# A nanobody against a Rhizobiaceae response regulator

Our target is a response regulator from Rhizobiaceae: MYSRTVLVVDDEPLIRMLLMEALEDEGFHVLEASNVLEAVVVFGTHDIDALVTDVDMPGPLNGFDLVDLVAKQGRRIAIVVTSGRHLGGDRVLPSSSKFLPKPYLISEVVEALAEVVPIETSLAS

Our starting binder is a nanobody: DVQLVESGGGLVQPGGSLRLSCAASGFIDHLQFEGWFRQAPGKEREFIGGINRRRGRKYYAVSVKGRFTISRDNSKNTLYLQMNSLRPEDTAVYYCAAMDLFIILPRDSLYYWGQGTLVTVSS

The two are predicted to dock like this:
């Protein structure tokens, strides 16, 4: 059974903690960052299979900028973007991305990742 | 609706102890995370610690780890903050907060808040 690694990026510590717990319950290995710069460091030092990022975070870069950076890597990364803003005409996301406007259910994040980065049940049992 | 009421604040000497309470009432079955924040004058509101009601998992900010303890009495729907070895820098208004597990709201609506209780640590 492979452990899939998800990076959760959100500046709200309680949201990060709840997302980490929900994803760990589903068998993911979860890493965290509180802003884009921290997230870039984690991407540079770990193998990441999926990204869950909020858009509005403090600092010069936002979650859309992070998605753009990750998309340029050429490796298939599952992406879930959460936001208090409408997607509208602000950004074009990669075709493999899911956008979840607030309010959203924590289960929707889990389901979106399961569609793209499925946790294999024991196939060799 | 959800109501959170803090109590137990007051004046205490450095090195002393104080126990804060947060009684929750109303439609609270959907609240999953309960915790404490504080705000000193002129500073941003700071997360202190919390508890996941479903899992019982506890979290503490580094600034208070080892000195503060969170516990919950499920029969009274009351969250406690035991504060030991108090320092003048712990002086702040302490807020109880709660968050729905299932739905992540925009920042301005994310938490239910109590009104706050003042803790003053002064010699």
């Amino acid at each position: 059974m492979y452990s899939r690694t998800v990076l959760v990026v959100d500046d709200e510590p309680l949201i990060r903690m709840l997302l980490m717990e929900a994803l760990e319950d589903e068998g993911f290995h979860v890493l965290e960052a509180s802003n884009v710069l921290e997230a870039v460091v984690v991407f540079g030092t770990h193998d990441i299979d999926a990204l869950v990022t909020d858009v509005d975070m403090p600092g010069p870069l936002n979650g859309f900028d992070l998605v753009d950076l990750v998309a340029k890597q050429g490796r298939r990364i599952a992406i879930v973007v959460t936001s208090g803003r409408h997607l509208g005409g602000d950004r074009v996301l990669p075709s493999s991305s899911k956008f979840l406007p607030k309010p959203y259910l924590i289960s929707e994040v889990v389901e979106a990742l399961a569609e793209v980065v499925p946790i294999e049940t024991s196939l060799a049992s | 609706d959800v109501q959170l009421v803090e109590s137990g604040g007051g004046l205490v000497q450095p090195g002393g102890s104080l126990r804060l309470s947060c009684a929750a009432s109303g439609f609270i079955d959907h609240l999953q995370f309960e915790g404490w924040f504080r705000q000193a004058p002129g500073k941003e509101r700071e997360f202190i610690g919390g508890i996941n009601r479903r899992r019982g998992r506890k979290y503490y900010a580094v600034s208070v780890k080892g000195r503060f303890t969170i516990s919950r009495d499920n029969s009274k729907n009351t969250l406690y903050l035991q504060m030991n070895s108090l320092r003048p820098e712990d002086t702040a208004v302490y807020y109880c907060a709660a968050m729905d597990l299932f739905i992540i709201l925009p920042r301005d609506s994310l938490y239910y808040w109590g009104q706050g209780t003042l803790v003053t640590v002064s010699s």

Numbering is sequential along each chain and follows no antibody scheme. Every structure here is computer-generated, and every effect on binding is predicted from those structures rather than measured.

Let's begin with the site. A target helix presents hydrophobic Leu14, Ile15, Met17 and Leu18, with acidic Asp11 and Glu12 at one end and Glu21, Glu24 and Asp25 at the other. Nearby runs the target's stretch from Lys102 to Ile106. We compare each variant with its parent, the best design so far.

## CDR3 and the acidic flanks

We first assess tyrosine in place of the binder's Ile104, and the variant is predicted to fall far below its parent. The isoleucine rests against target Ile15, Tyr104 and Ile106 and shares a backbone hydrogen bond with Tyr104. The variant finds no reliable binding mode, perhaps because the ring is too large, so isoleucine stays.

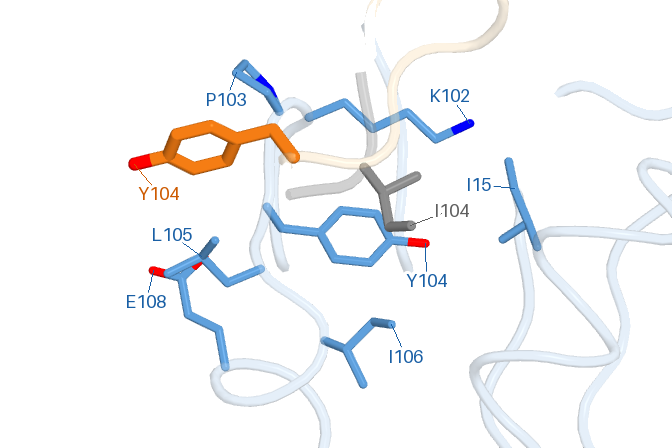
Tyrosine (orange) in place of Ile104 (gray), with target residues in blue, including Ile15, Tyr104 and Ile106. The close-ups each come from a single predicted structure, whose polar contacts are dashed; some don't hold up in repeat predictions, and the text doesn't count them.

Next we model asparagine in place of Arg55 together with tyrosine in place of Arg107, and binding appears essentially unaffected. Salt bridges to target Asp25, Asp11 and Glu12 disappear, and Tyr107 only grazes Glu12. However, Asn55 hydrogen-bonds to target Glu21 and binder Ile104 reaches target Lys102, which may compensate. We keep the parent.

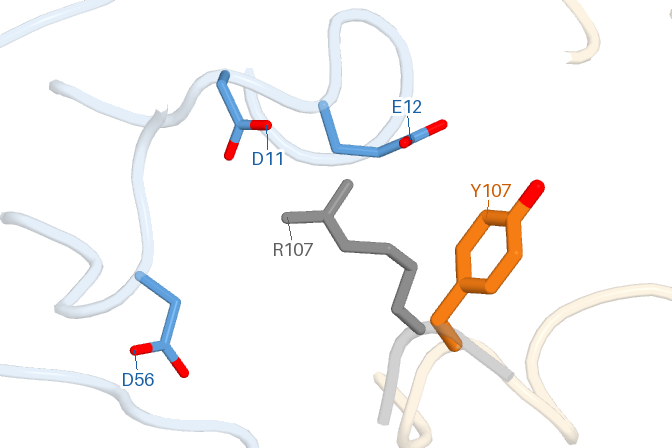
Tyrosine in place of Arg107, with target Asp11, Glu12 and Asp56.

## Around the hydrophobic helix

With alanine in place of Phe33, in CDR1, the binder is expected to hold the target more tightly. Alanine still touches target Leu14 and Leu18, while binder Asn52 and Arg57 settle against target Glu21, and binder Tyr59 hydrogen-bonds to target Glu32. Removing the ring may let CDR2 sit closer. This edit carries forward.

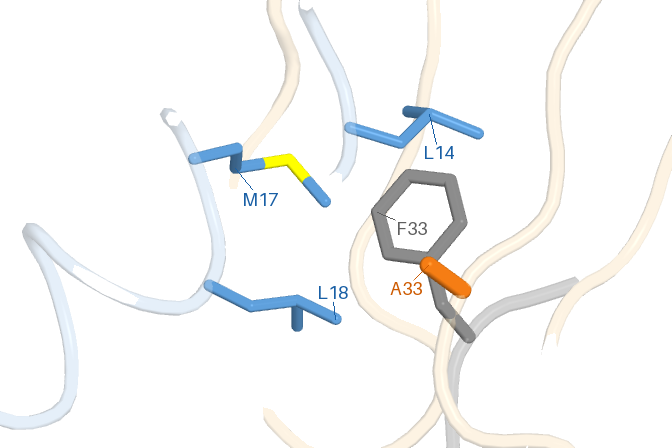
Alanine in place of Phe33, with target Leu14, Met17 and Leu18.

For serine in place of Leu110, in CDR3, the prediction is sharply reduced affinity. Leucine lies against target Glu12 and Ile15, whereas short, polar serine makes no lasting contact. Gains elsewhere, including a salt bridge from binder Arg54 to target Asp25, apparently cannot replace that packing.

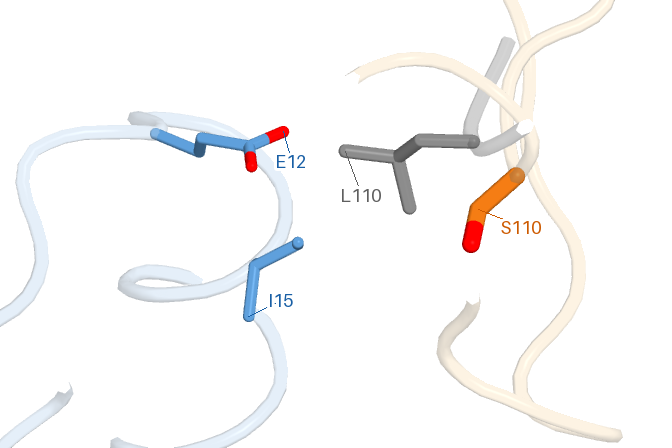
Serine in place of Leu110, with target Glu12 and Ile15.

Next door we assess asparagine in place of Tyr111, and the model puts it far behind the parent. Tyrosine hydrogen-bonds to target Glu12 and leans on both Glu12 and Leu14. Asparagine keeps none of this, and binder Leu110 loses its contacts too, suggesting that the ring steadies this end of CDR3.

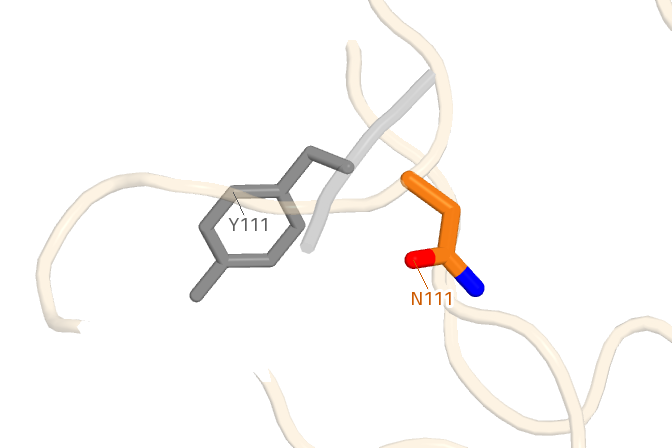
Asparagine in place of Tyr111, with the parent laid onto the new pose.

When we model glycine in place of the same Tyr111, binding appears severely impaired. With no side chain to meet target Glu12 and Leu14, no convincing complex emerges. Added backbone flexibility may contribute. Leu110 and Tyr111 both stay.

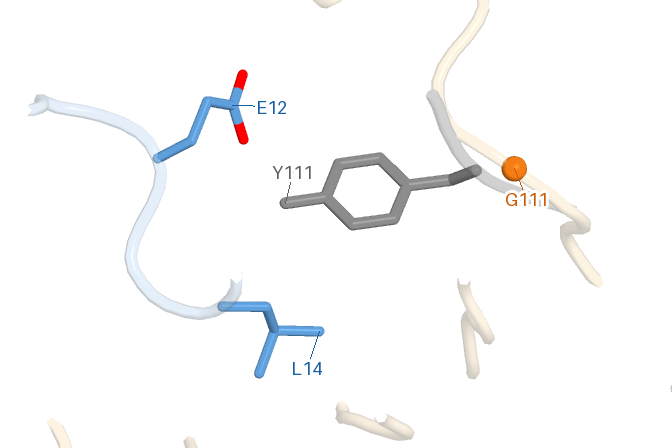
Glycine in place of Tyr111, laid onto the parent's pose, with target Glu12 and Leu14.

## The CDR3 backbone and CDR2

With aspartate in place of Phe102, the binder is predicted to bind more strongly. Both residues make the same backbone hydrogen bond to target Ile106, so the contacts don't explain the gain. A charged side chain may simply suit a position where the ring has nothing to rest on. We keep aspartate.

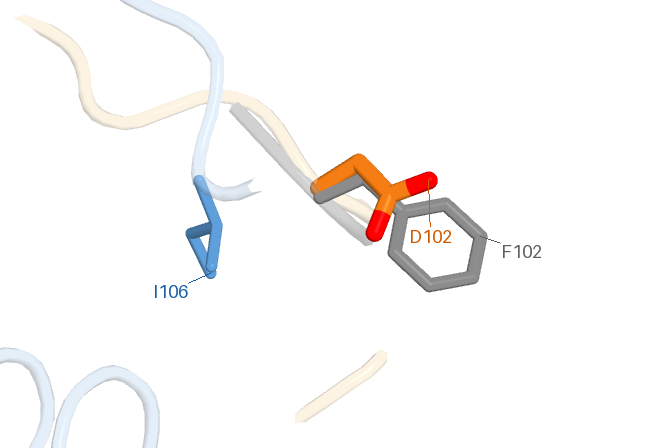
Aspartate in place of Phe102, with target Ile106.

For methionine in place of Tyr59 along with glutamine in place of Leu105, the computed affinity rises. In CDR2, flexible methionine retains contact with target Met17 and adds Pro13. In CDR3, glutamine only brushes target Lys102 and Pro103, as leucine does. The added packing is a plausible cause, but we cannot separate the edits, and both carry forward.

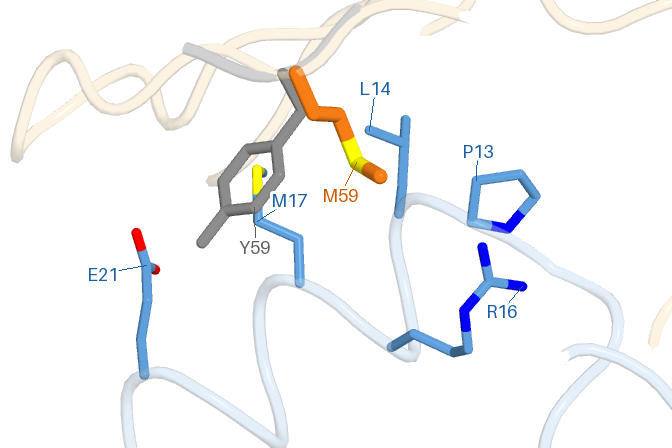
Methionine in place of Tyr59, with target residues including Pro13 and Met17.

We now assess glycine in place of Arg55, and the variant is predicted to perform like its parent. The salt bridge to target Asp25 goes, while binder Asn52 meets target Leu18 and binder Asp102 adds hydrogen bonds to the target backbone at Ile106 and Ser107. That bridge again seems dispensable, though the parent stands.

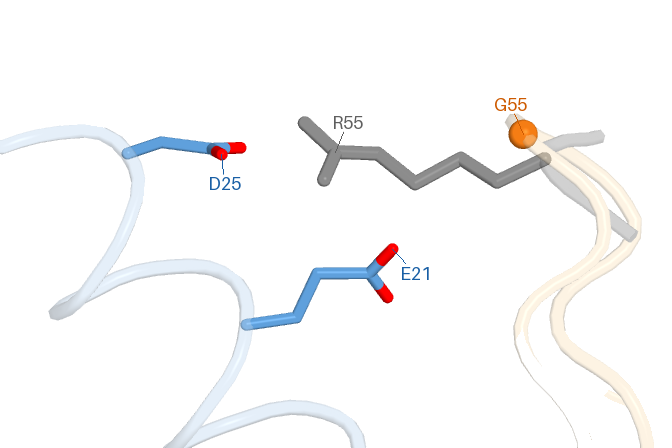
Glycine in place of Arg55, with target Glu21 and Asp25.

## CDR3 across the target's loop and helix

Here we model threonine in place of Ile103, and it appears to weaken binding. Isoleucine spans target Pro103 and Leu105, while smaller, more polar threonine reaches only Pro103. The lost hydrophobic contact is the likely cost.

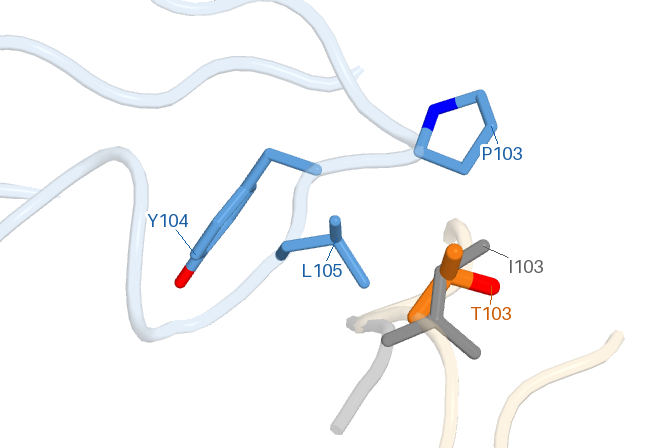
Threonine in place of Ile103, with target Pro103, Tyr104 and Leu105.

With aspartate in place of Pro106, we expect much weaker binding. Proline sits against target Lys102 and Pro103. Aspartate merely skims target Gly84 and Lys102, despite the lysine's opposite charge, and binder Ile103 loses its packing as well. Proline's rigidity probably helps shape the loop.

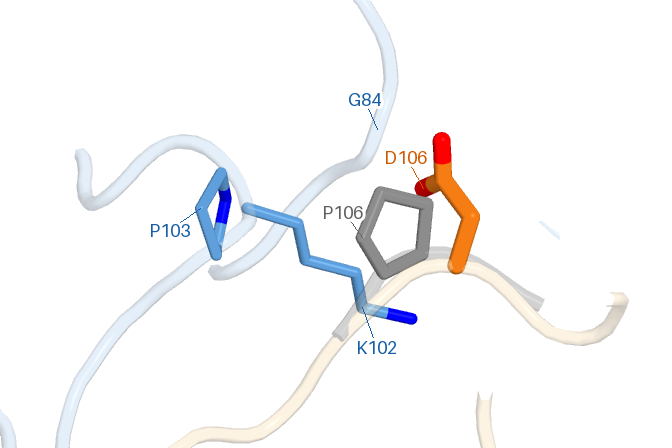
Aspartate in place of Pro106, with target Gly84, Lys102 and Pro103.

For aspartate in place of Leu110, predicted affinity drops steeply. Packing against target Glu12 and Ile15 vanishes, and CDR2 loses contacts with target Pro13 and Met17. Repulsion from Glu12 may contribute, but neutral serine also fares badly, so the missing hydrophobic side chain is the simpler explanation.

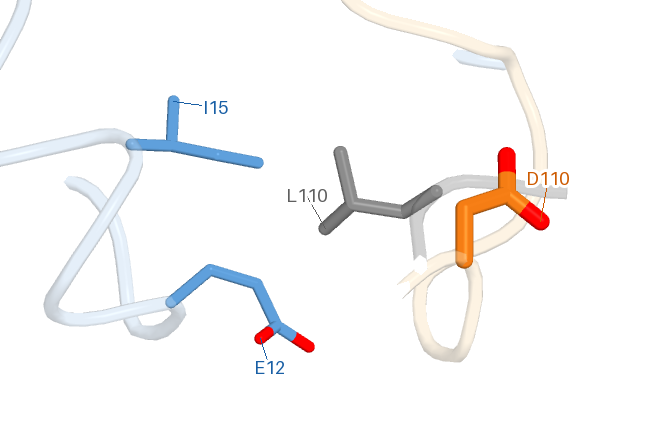
Aspartate in place of Leu110, with target Glu12 and Ile15.

We assess glycine in place of Ala33 together with threonine in place of Ile104, and the computed result is far poorer than the parent's. In the parent, alanine touches target Leu18 and isoleucine nestles among target Ile15, Tyr104 and Ile106. The variant cannot be placed with confidence. Both edits remove hydrophobic surface, and either could be responsible.

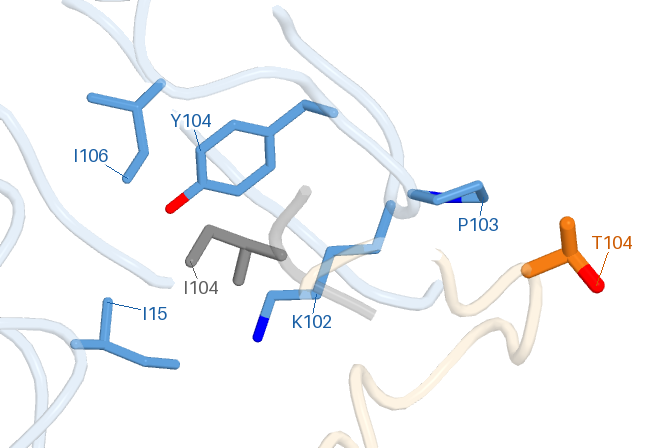
Threonine in place of Ile104, laid onto the parent's pose, with target residues including Ile15, Tyr104 and Ile106.

When we model valine in place of Met99, binding appears greatly weakened. Yet valine still touches target Leu14 and Leu18, and contacts even form elsewhere, so the contacts leave this unexplained. Perhaps a short, branched side chain fits the helix less snugly.

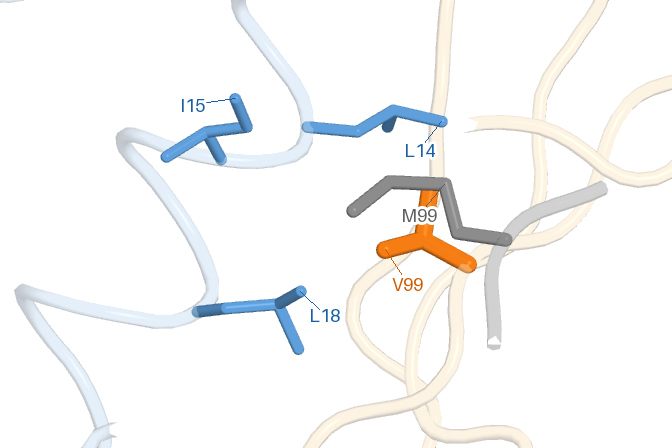
Valine in place of Met99, with target Leu14, Ile15 and Leu18.

With leucine in place of Ile104, the binder is predicted to hold on far less tightly. Leucine meets only target Pro103, giving up Ile15, Tyr104, Ile106 and the backbone hydrogen bond, and some CDR2 packing goes too. These side chains are isomers, so shape seems to matter beyond size or hydrophobicity.

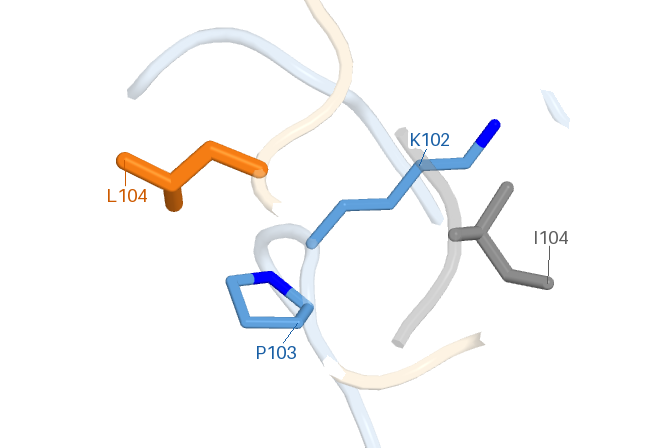
Leucine in place of Ile104, with target Lys102 and Pro103 and the parent laid onto the new pose.

For arginine in place of Ile103, the prediction is lower affinity. Arginine still lies along target Pro103 and Leu105, but binder Asp102 loses its backbone bond to target Ile106, and binder Pro106 leaves target Pro103. Taken with threonine, this suggests that nonpolar isoleucine seats the loop better. The parent comes through this group of variants unchanged.

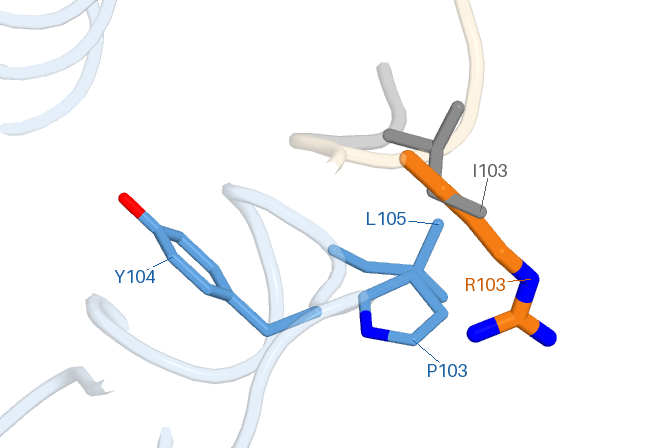
Arginine in place of Ile103, with target Pro103, Tyr104 and Leu105.

## CDR1 and the early part of CDR3

We assess tyrosine in place of Gly35, and the variant is predicted to trail the parent badly. Glycine makes glancing contact with target Leu14, and with tyrosine the model finds no dependable arrangement. There is probably no room for a ring, so glycine stays.

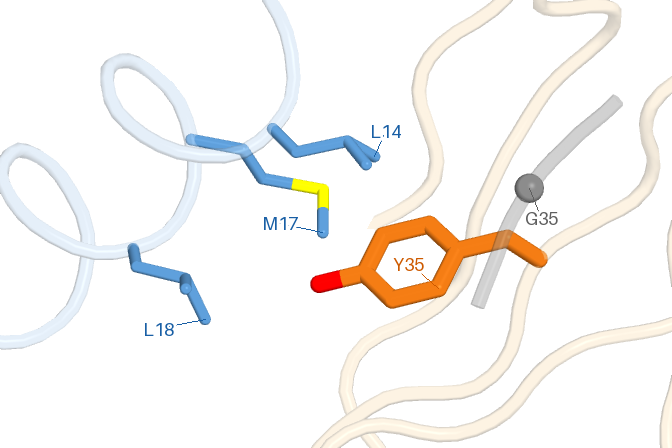
Tyrosine in place of Gly35, with target Leu14, Met17 and Leu18.

We then model lysine in place of Leu101, and it appears to enhance binding. Neither residue touches the target consistently. Elsewhere, binder Arg54 gains salt bridges to target Glu21 and Asp25, binder Ala33 meets target Leu14, and binder Met99 leaves target Leu18. The benefit may be indirect, perhaps from positive charge near an acidic surface. We keep lysine.

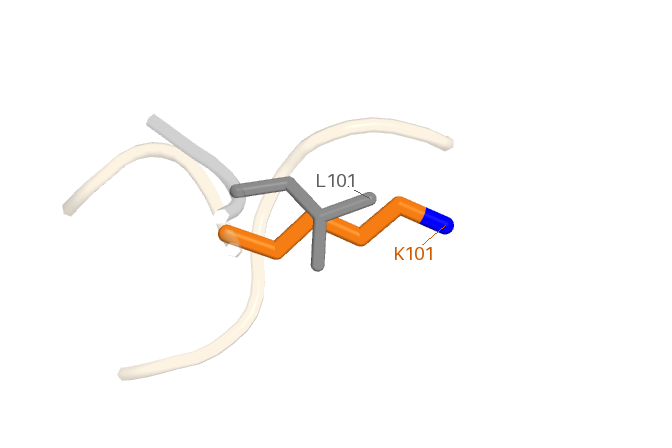
Lysine in place of Leu101, with no target residue close enough to show.

## The whole interface

The best design has alanine in place of Phe33, methionine in place of Tyr59, lysine in place of Leu101, aspartate in place of Phe102 and glutamine in place of Leu105. It is predicted to be far better than the start, with a confidently modeled interface.

Here is its sequence: DVQLVESGGGLVQPGGSLRLSCAASGFIDHLQAEGWFRQAPGKEREFIGGINRRRGRKMYAVSVKGRFTISRDNSKNTLYLQMNSLRPEDTAVYYCAAMDKDIIQPRDSLYYWGQGTLVTVSS

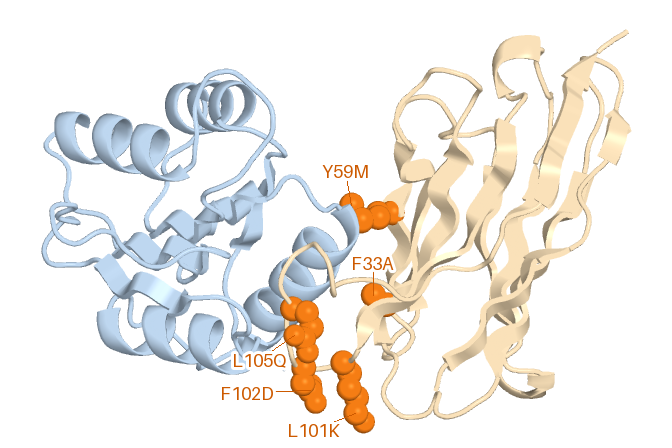
The final complex, with the target pale blue, the binder pale orange and the changed side chains as orange spheres.

So what does this target want? The predictions favor a closely fitted CDR3, with Ile103, Ile104 and Pro106 against the target's loop and backbone hydrogen bonds to target Tyr104 and Ile106. Around target Glu12, Leu14 and Ile15, they favor the binder's flexible Met99, hydrophobic Leu110 and aromatic, hydrogen-bonding Tyr111.

They also favor small residues at binder positions 33 and 35, lysine at 101 and aspartate at 102, while Met59 and Gln105 are supported only as a pair. Binder arginines complement the acidic flanks, though those at 55 and 107 appear replaceable. What the predictions discourage is adding bulk at position 35, shortening the side chains at 99, 110 or 111, making 103 or 106 polar, and reshaping Ile104, even to leucine.